Tuning a nanobody against an Actinomycetes plasmid stabilization protein

Target, a plasmid stabilization system protein from Actinomycetes (possibly a single domain): MTYRLKYDLAAEAVHDAMPPAASERLSLALAAACEDPIGATEPYGEDDGVVRMLVTEHAIVVLLVGQVTKTLTVLQLSYTG

Starting nanobody (VHH): DVQLVESGGGLVNPGGSLRLSCAASGRTSSRDDYGWFRQAPGKEREFVVAISWSGYTADAVSLEGRFTISRDNAKNTVYLQINSLRPEDTAVYYCASFGFDKSSHRGEYIITIYWGQGTLVTVSS

Predicted starting complex, target first:
């Protein structure tokens, strides 16, 4: 079952401001993570399956896996240039 | 609806290579994103690699770049090149198409995935 994708407002603004190539690559990676939240991401700190990190060529994303709500939430998004 | 049909699976020796094909039909667009997932016996389906409509790719880091996705938009076909095959790569490989839609709620998006039937790759041990 595929997760819905949710952004905190600050994170959405960062994604919206990214250059098109970086933005498109991040969207693809997030879509994959919505189907495979564990396999498409890395642990953020402890490997508890809840807070994940996703790294693309131009972005670092902190994600919350809401297993009950089936929602993947972008908590932080850093554009790394 | 999108219909996806994989082909090219089979039995291969370790160290070998294989190319899988995924033919897309029905409600397709040049703006569709595609990916490959796999499911080994007794395991959950896992992400392998994906390609955006303009050709950017994302891949699972643990697979060490042995999996390359490409697309031919004129044929509505997506390919998966698998190199340096290992017994651990034995799985049913699934083609997927991604839809990315904005929800009525601000900051929320719906990901719709259409799946192929899968094609079996067996790497002899």

The site combines a target strand, Arg4 to Tyr7, with nearby Thr2 and Glu12 and a helical face running from Ala21 to Glu35. Initially, the nanobody's CDR3 lies along the strand, its CDR2 meets the helix around target Glu24, and its framework rests near target Glu35.

Every structure here is a prediction, and each effect on binding is judged from the modelled interface, without measurement. Residues are numbered sequentially along each chain, with no antibody numbering scheme. Substitutions are always in the nanobody, and each mutant is built on and compared with the template, the best design so far.

1. Q: What does p.Ser52Val + p.Gly55Arg + p.Ile111His do? In CDR2, Ser52 hydrogen-bonds to target Glu24 and Gly55 grazes it; in CDR3, Ile111 sits against target Thr2, Ala31 and Cys34. A: Predicted affinity decreases sharply, and no reliable complex emerges. Valine cannot supply serine's hydrogen bond, and histidine brings polarity to a mostly nonpolar patch, so either could be responsible.

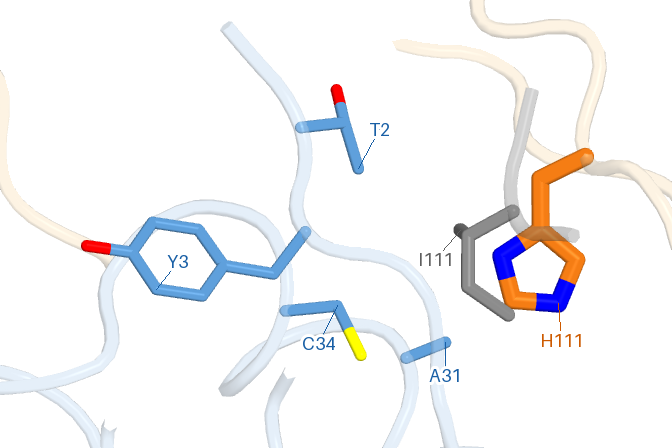
p.Ile111His overlaid on the template's pose near target Thr2, Ala31 and Cys34, with the old side chain gray, the new one orange and target residues blue. Here and below, any dashes link polar atoms that lie close in one sampled model; the text counts only contacts that most of the models share.

2. Q: How does p.Ser52Tyr + p.Thr57Glu + p.Ile111Met fare? Alongside the same two contact positions, it changes Thr57, whose backbone bonds to target Arg25. A: It is predicted to diminish binding greatly, leaving the placement uncertain. Tyrosine keeps a hydroxyl but probably holds it too far out to replace serine's.

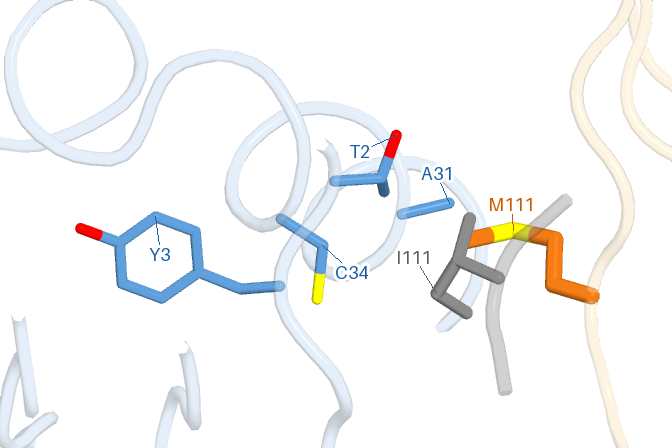
p.Ile111Met overlaid on the template's pose, beside target Thr2, Ala31 and Cys34.

3. Q: What follows from p.Ser52Asn + p.Tyr56Lys + p.Thr57Gln? These CDR2 residues contact target Glu24 and Arg25, with Tyr56 also covering Ala21. A: Predicted affinity is much lower, with no dependable binding mode. Lysine lacks the ring's flat surface and may be repelled by target Arg25.

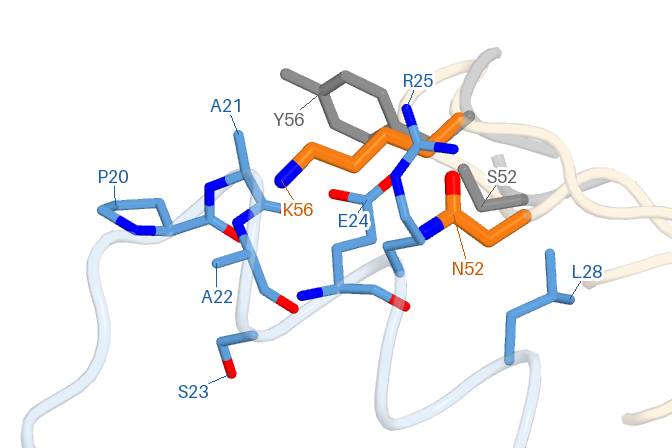
p.Tyr56Lys and p.Ser52Asn overlaid on the template's pose, near target Ala21, Glu24 and Arg25.

4. Q: What about p.Asp33Leu + p.Phe100Leu + p.Ile110Glu + p.Ile111Leu? Asp33 in CDR1 touches target Leu28. In CDR3, Phe100 meets target Leu5 and Ala31, Ile110 lies against Arg4, and Ile111 occupies its patch by Cys34. A: The combination is computed to be highly unfavorable, and its pose is unresolved. Glutamate could in principle pair with target Arg4, but any benefit may be outweighed by lost packing from Phe100 and Ile110.

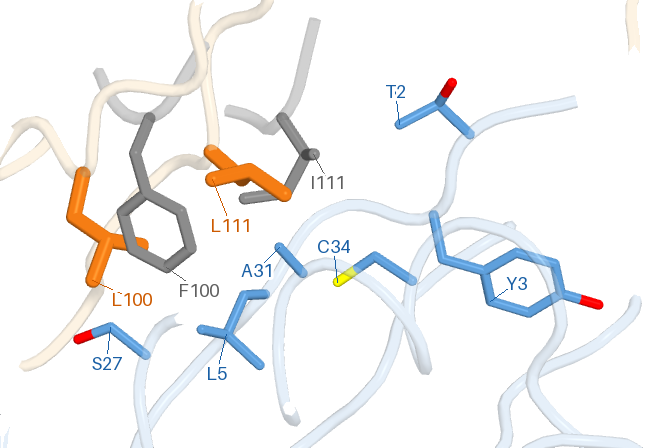
p.Ile111Leu and p.Phe100Leu with target Thr2, Leu5, Ala31 and Cys34.

5. Q: Where does p.Asp33Gly + p.Ser54Tyr + p.Tyr109Arg lead? Asp33 touches target Leu28 and Ser54 bonds to Glu24. Tyr109 pairs backbones with target Leu5, leans on Tyr7 and bonds to Glu12. A: Predicted affinity decreases steeply, and the nanobody finds no convincing position. Arginine might complement target Glu12, but separate parts of the interface change together, obscuring the cause.

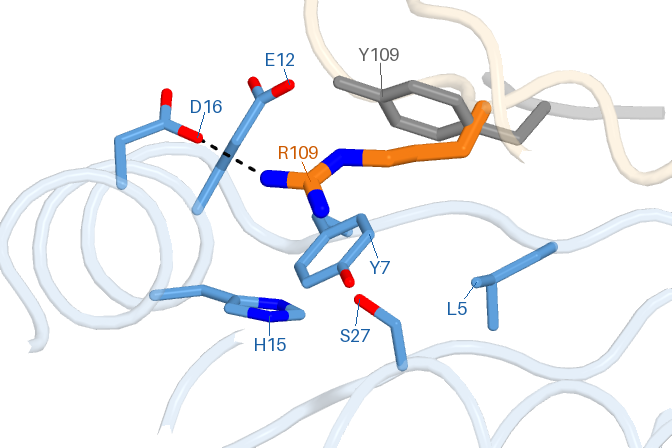
p.Tyr109Arg beside target Leu5, Tyr7 and Glu12.

6. Q: What is the effect of p.Gly55Ser + p.Gly107Lys + p.Ile111Val? Gly55 skims target Glu24, Gly107 pairs backbones with Tyr7, and Ile111 contacts Thr2, Ala31 and Cys34. A: This mutant is expected to reduce affinity. Lys107 keeps the backbone bond and Val111 the same neighbors, while Ser55 has no lasting contact and nanobody Phe98 loses target Ala32. Valine may fill the space less well, though the contacts offer little explanation.

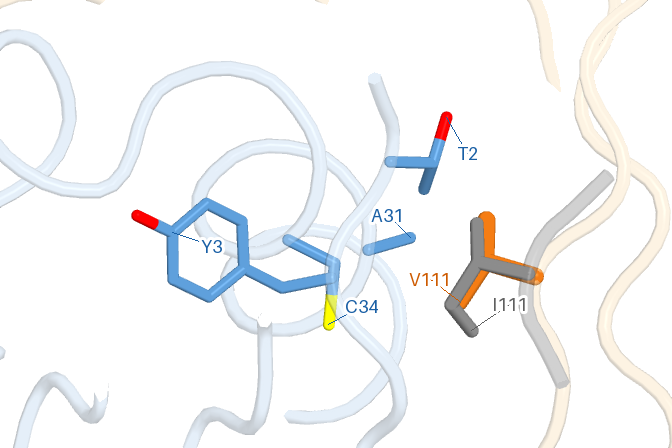
p.Ile111Val with target Thr2, Ala31 and Cys34.

7. Q: How does p.Asp33Phe + p.His105Arg + p.Ile111Leu compare? Asp33 touches target Leu28, His105 has no regular partner, and Ile111 sits by Thr2, Ala31 and Cys34. A: Predicted affinity increases, and this becomes the template. Phe33 spreads across target Ser27, Leu28 and Ala31, Leu111 keeps isoleucine's contacts, and Arg105 stays free. Nanobody Phe100 gains target Leu30 and Cys34, although some contacts disappear, including Thr57's bond to target Arg25. A ring plausibly suits this nonpolar helix face better than a carboxylate, but its contribution is not isolated.

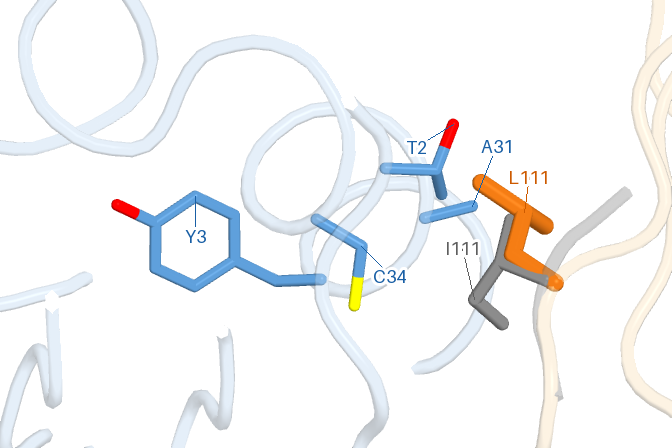
p.Ile111Leu against target Thr2, Ala31 and Cys34.

8. Q: What happens with p.Ser52Thr + p.Ser54Asn + p.Phe98Leu? Both serines bond to target Glu24, and Phe98 in CDR3 touches Ala31. A: Predicted affinity is far lower, with no trustworthy pose. Both serine replacements can still donate hydrogen bonds, which suggests that size and geometry matter around this glutamate.

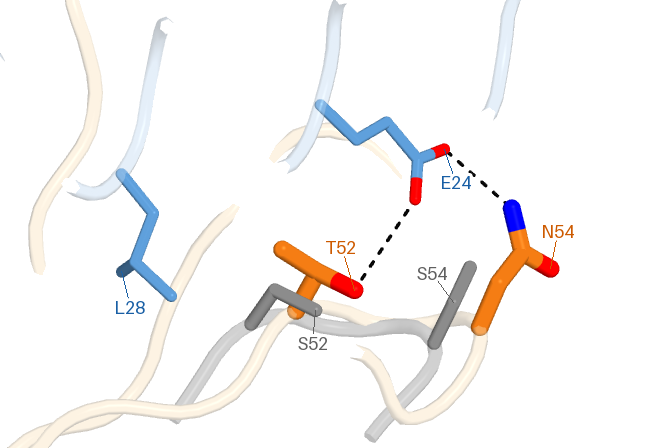
p.Ser52Thr and p.Ser54Asn near target Glu24 and Leu28.

9. Q: And p.Trp53Leu + p.Ser54Asn + p.Tyr56Asn? Trp53 and Ser54 bond to target Glu24, while Tyr56 covers Ala21, Glu24 and Arg25. A: The set is predicted to diminish binding substantially. Both asparagines bond to target Glu24, but the backbone bonds from positions 53 and 54 vanish, as does contact with target Ala21. Framework Phe47 also loses some packing. The new side-chain bonds apparently cannot replace the original loop's fit.

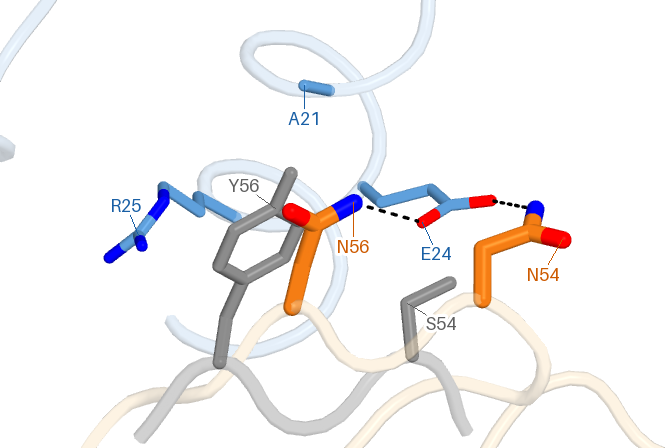
p.Tyr56Asn and p.Ser54Asn with target Ala21, Glu24 and Arg25.

10. Q: What comes of p.Tyr34Met + p.Phe98Leu + p.Phe100Leu? Tyr34 in CDR1 has no steady target partner, Phe98 touches target Ala31, and Phe100 spans Leu5, Leu30, Ala31 and Cys34. A: Predicted affinity decreases markedly. Leu98 retains its contact, whereas Leu100 no longer reaches target Leu30 or Cys34. Leucine is probably too small for this space between strand and helix, though Met34 could also disturb the nanobody internally.

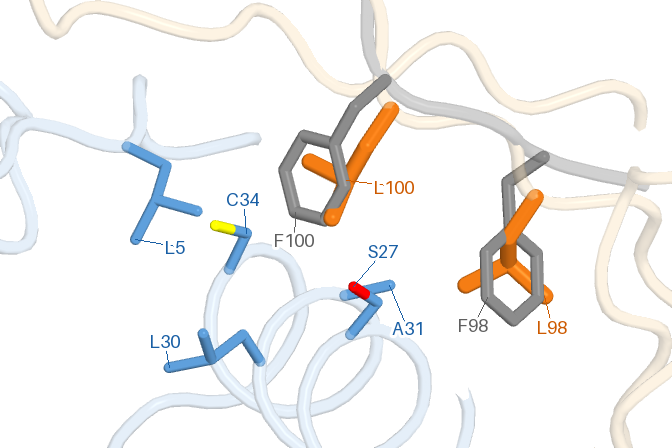
p.Phe100Leu and p.Phe98Leu with target Leu5, Leu30, Ala31 and Cys34.

11. Q: How does p.Ser54Lys + p.Tyr56Gln + p.Phe100Asp perform? Ser54 and Tyr56 flank target Glu24, and Phe100 lies between Leu5 and Leu30. A: It is computed to be strongly unfavorable, yielding no credible arrangement. Burying aspartate among nonpolar residues would be costly, and CDR2 simultaneously loses a serine and a ring.

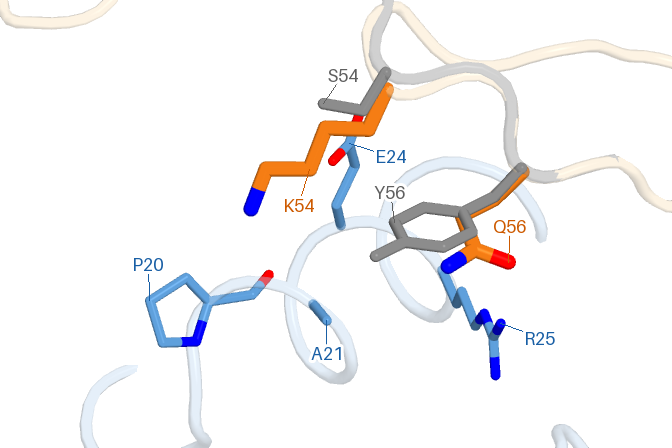
p.Tyr56Gln and p.Ser54Lys overlaid on the template's pose, near target Ala21, Glu24 and Arg25.

12. Q: What does p.Ala50Val + p.Thr57Val + p.Gly107Asp bring? In CDR2, Ala50 rests on target Leu28 and Thr57 brushes it; Gly107 pairs with the backbone of target Tyr7. A: Predicted affinity is much lower, and the pose is uncertain. Valine may crowd target Leu28, or aspartate may repel target Glu12. Lys107 kept the backbone bond earlier, so that bond does not strictly require glycine.

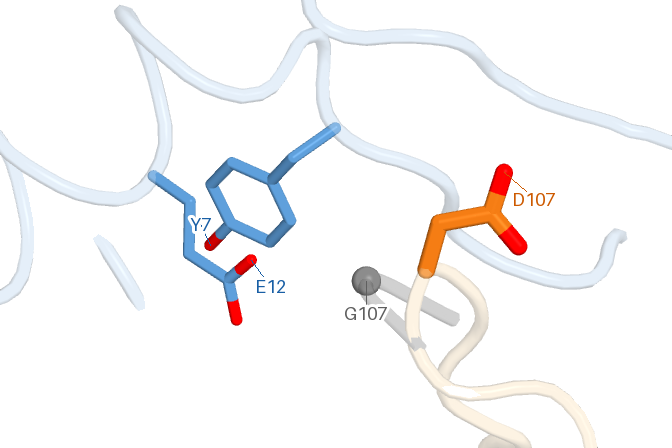
p.Gly107Asp near target Tyr7 and Glu12.

13. Q: What results from p.Phe33Ser + p.Ser52Glu + p.Leu111Ile? Phe33 covers target Ser27, Leu28 and Ala31, Ser52 bonds to Glu24, and Leu111 meets Thr2, Ala31 and Cys34. A: The mutant is expected to reduce affinity greatly, and no clear complex forms in the prediction. Ile111 fitted the starting design, so likelier causes are the missing ring and a negative charge facing target Glu24.

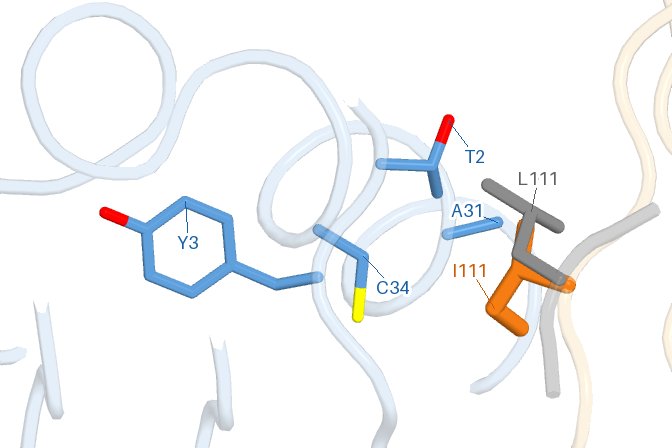
p.Leu111Ile beside target Thr2, Ala31 and Cys34.

14. Q: What about p.Gly99Lys + p.Phe100Trp + p.Ser103Thr? Of these CDR3 residues, only Phe100 consistently touches the target, at Leu5, Leu30, Ala31 and Cys34. A: The trio is predicted to boost binding and is carried forward as the template. Trp100 keeps all but Cys34 and hydrogen-bonds to the backbone of target Ser27. Lys99 makes no stable contact, while Thr103 grazes target Arg4, which nanobody Glu108 now also touches. Tryptophan's combination of a broad ring and an NH donor is a plausible explanation, though the other substitutions may contribute.

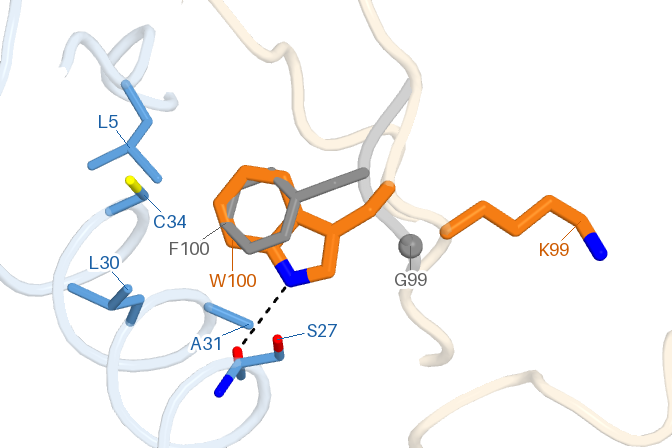
p.Phe100Trp and p.Gly99Lys with target Leu5, Ser27, Leu30 and Ala31.

15. Q: How does p.Phe33Ile + p.Ser54Gly + p.Trp100Leu + p.Thr112Glu turn out? Phe33 lies on target Ser27 and Leu28, Ser54 bonds to Glu24, and Trp100 bridges strand and helix; Thr112 has no regular partner. A: Predicted affinity decreases drastically, without a settled pose. Smaller side chains probably leave the helix poorly covered while also removing hydrogen-bond donors.

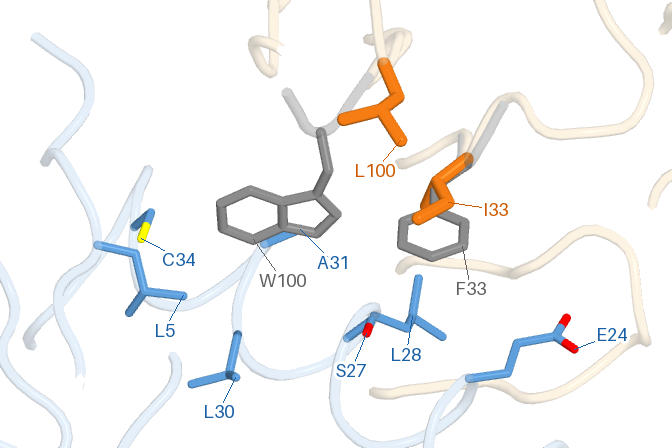
p.Trp100Leu and p.Phe33Ile overlaid on the template's pose, near target Leu5, Ser27, Leu28 and Ala31.

16. Q: What is the effect of p.Thr28Ile + p.Phe98Leu + p.Lys102Arg + p.Arg106Pro? Thr28 in CDR1 and Lys102 in CDR3 lack steady contacts, while Phe98 and Arg106 only skim target Ala31 and Glu12, respectively. A: It is expected to enhance affinity and becomes the template. None of the new residues holds a target contact. Elsewhere, Phe33 regains target Ala31 and Trp100 reaches Cys34, while Phe47 trades target Asp36 for Glu35 and Ala50 loses Leu28. Proline might stiffen CDR3, but the contacts do not establish a cause. Leu98, present in earlier unfavorable mutants, is evidently tolerable here.

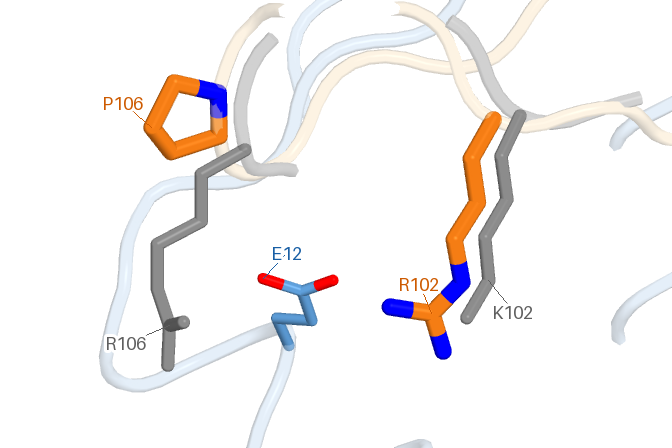
p.Arg106Pro and p.Lys102Arg with target Glu12.

17. Q: What does p.Phe33Asp + p.Trp100Phe + p.Tyr109Leu do? Phe33 and Trp100 cover the target helix around Ser27 and Ala31, and Tyr109 engages target Leu5, Tyr7 and Glu12. A: Predicted affinity is lower, so the template stands. Asp33 touches only target Leu28, and Phe100 keeps the packing without the Ser27 bond. Leu109 preserves backbone pairing with target Leu5 but loses Tyr7 and Glu12. Each loss could contribute.

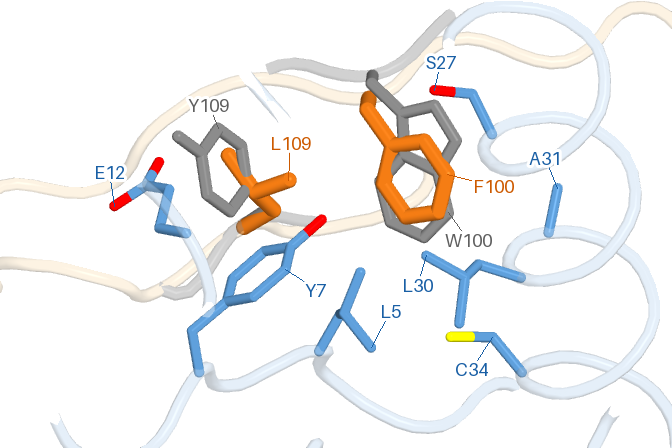
p.Trp100Phe and p.Tyr109Leu with target Leu5, Tyr7, Glu12 and Ser27.

The best design is mutant 16, which also carries the substitutions of mutants 7 and 14. Its interface is confidently modelled, and its predicted affinity is far higher than the starting nanobody's.

Final nanobody: DVQLVESGGGLVNPGGSLRLSCAASGRISSRDFYGWFRQAPGKEREFVVAISWSGYTADAVSLEGRFTISRDNAKNTVYLQINSLRPEDTAVYYCASLKWDRTSRPGEYILTIYWGQGTLVTVSS

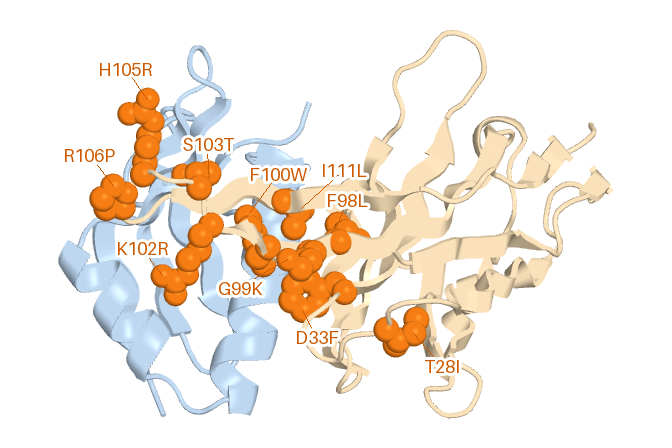
The final complex, with the target pale blue, the nanobody pale orange and side chains that differ from the start as orange spheres.

What does this target want? Because substitutions always came in groups, the lessons are patterns across mutants. On the helix, the predictions favor large aromatics: nanobody Phe33 over target Ser27, Leu28 and Ala31, and Trp100 between target Leu5 and Leu30, bonding to Ser27's backbone. Beside them, position 111 suits a nonpolar residue such as leucine or isoleucine, while framework Phe37 and Phe47 rest on target Glu35.

Around target Glu24, the predictions favor the original CDR2, with small hydroxyl donors at Ser52 and Ser54, backbone bonds from Trp53 and Ser54, and Tyr56 as an aromatic cover. Along the strand, they favor backbone pairing through Gly107 and Tyr109, with the tyrosine also reaching target Glu12. Nanobody Ile110 packs against target Arg4, and Glu108 forms a salt bridge with it.

The changes to avoid, on these predictions, are replacing Ser52, Ser54, Tyr56 or Tyr109, and putting small, aliphatic or charged side chains at positions 33 and 100. Every mutant that introduced one of these has lower predicted affinity than its template.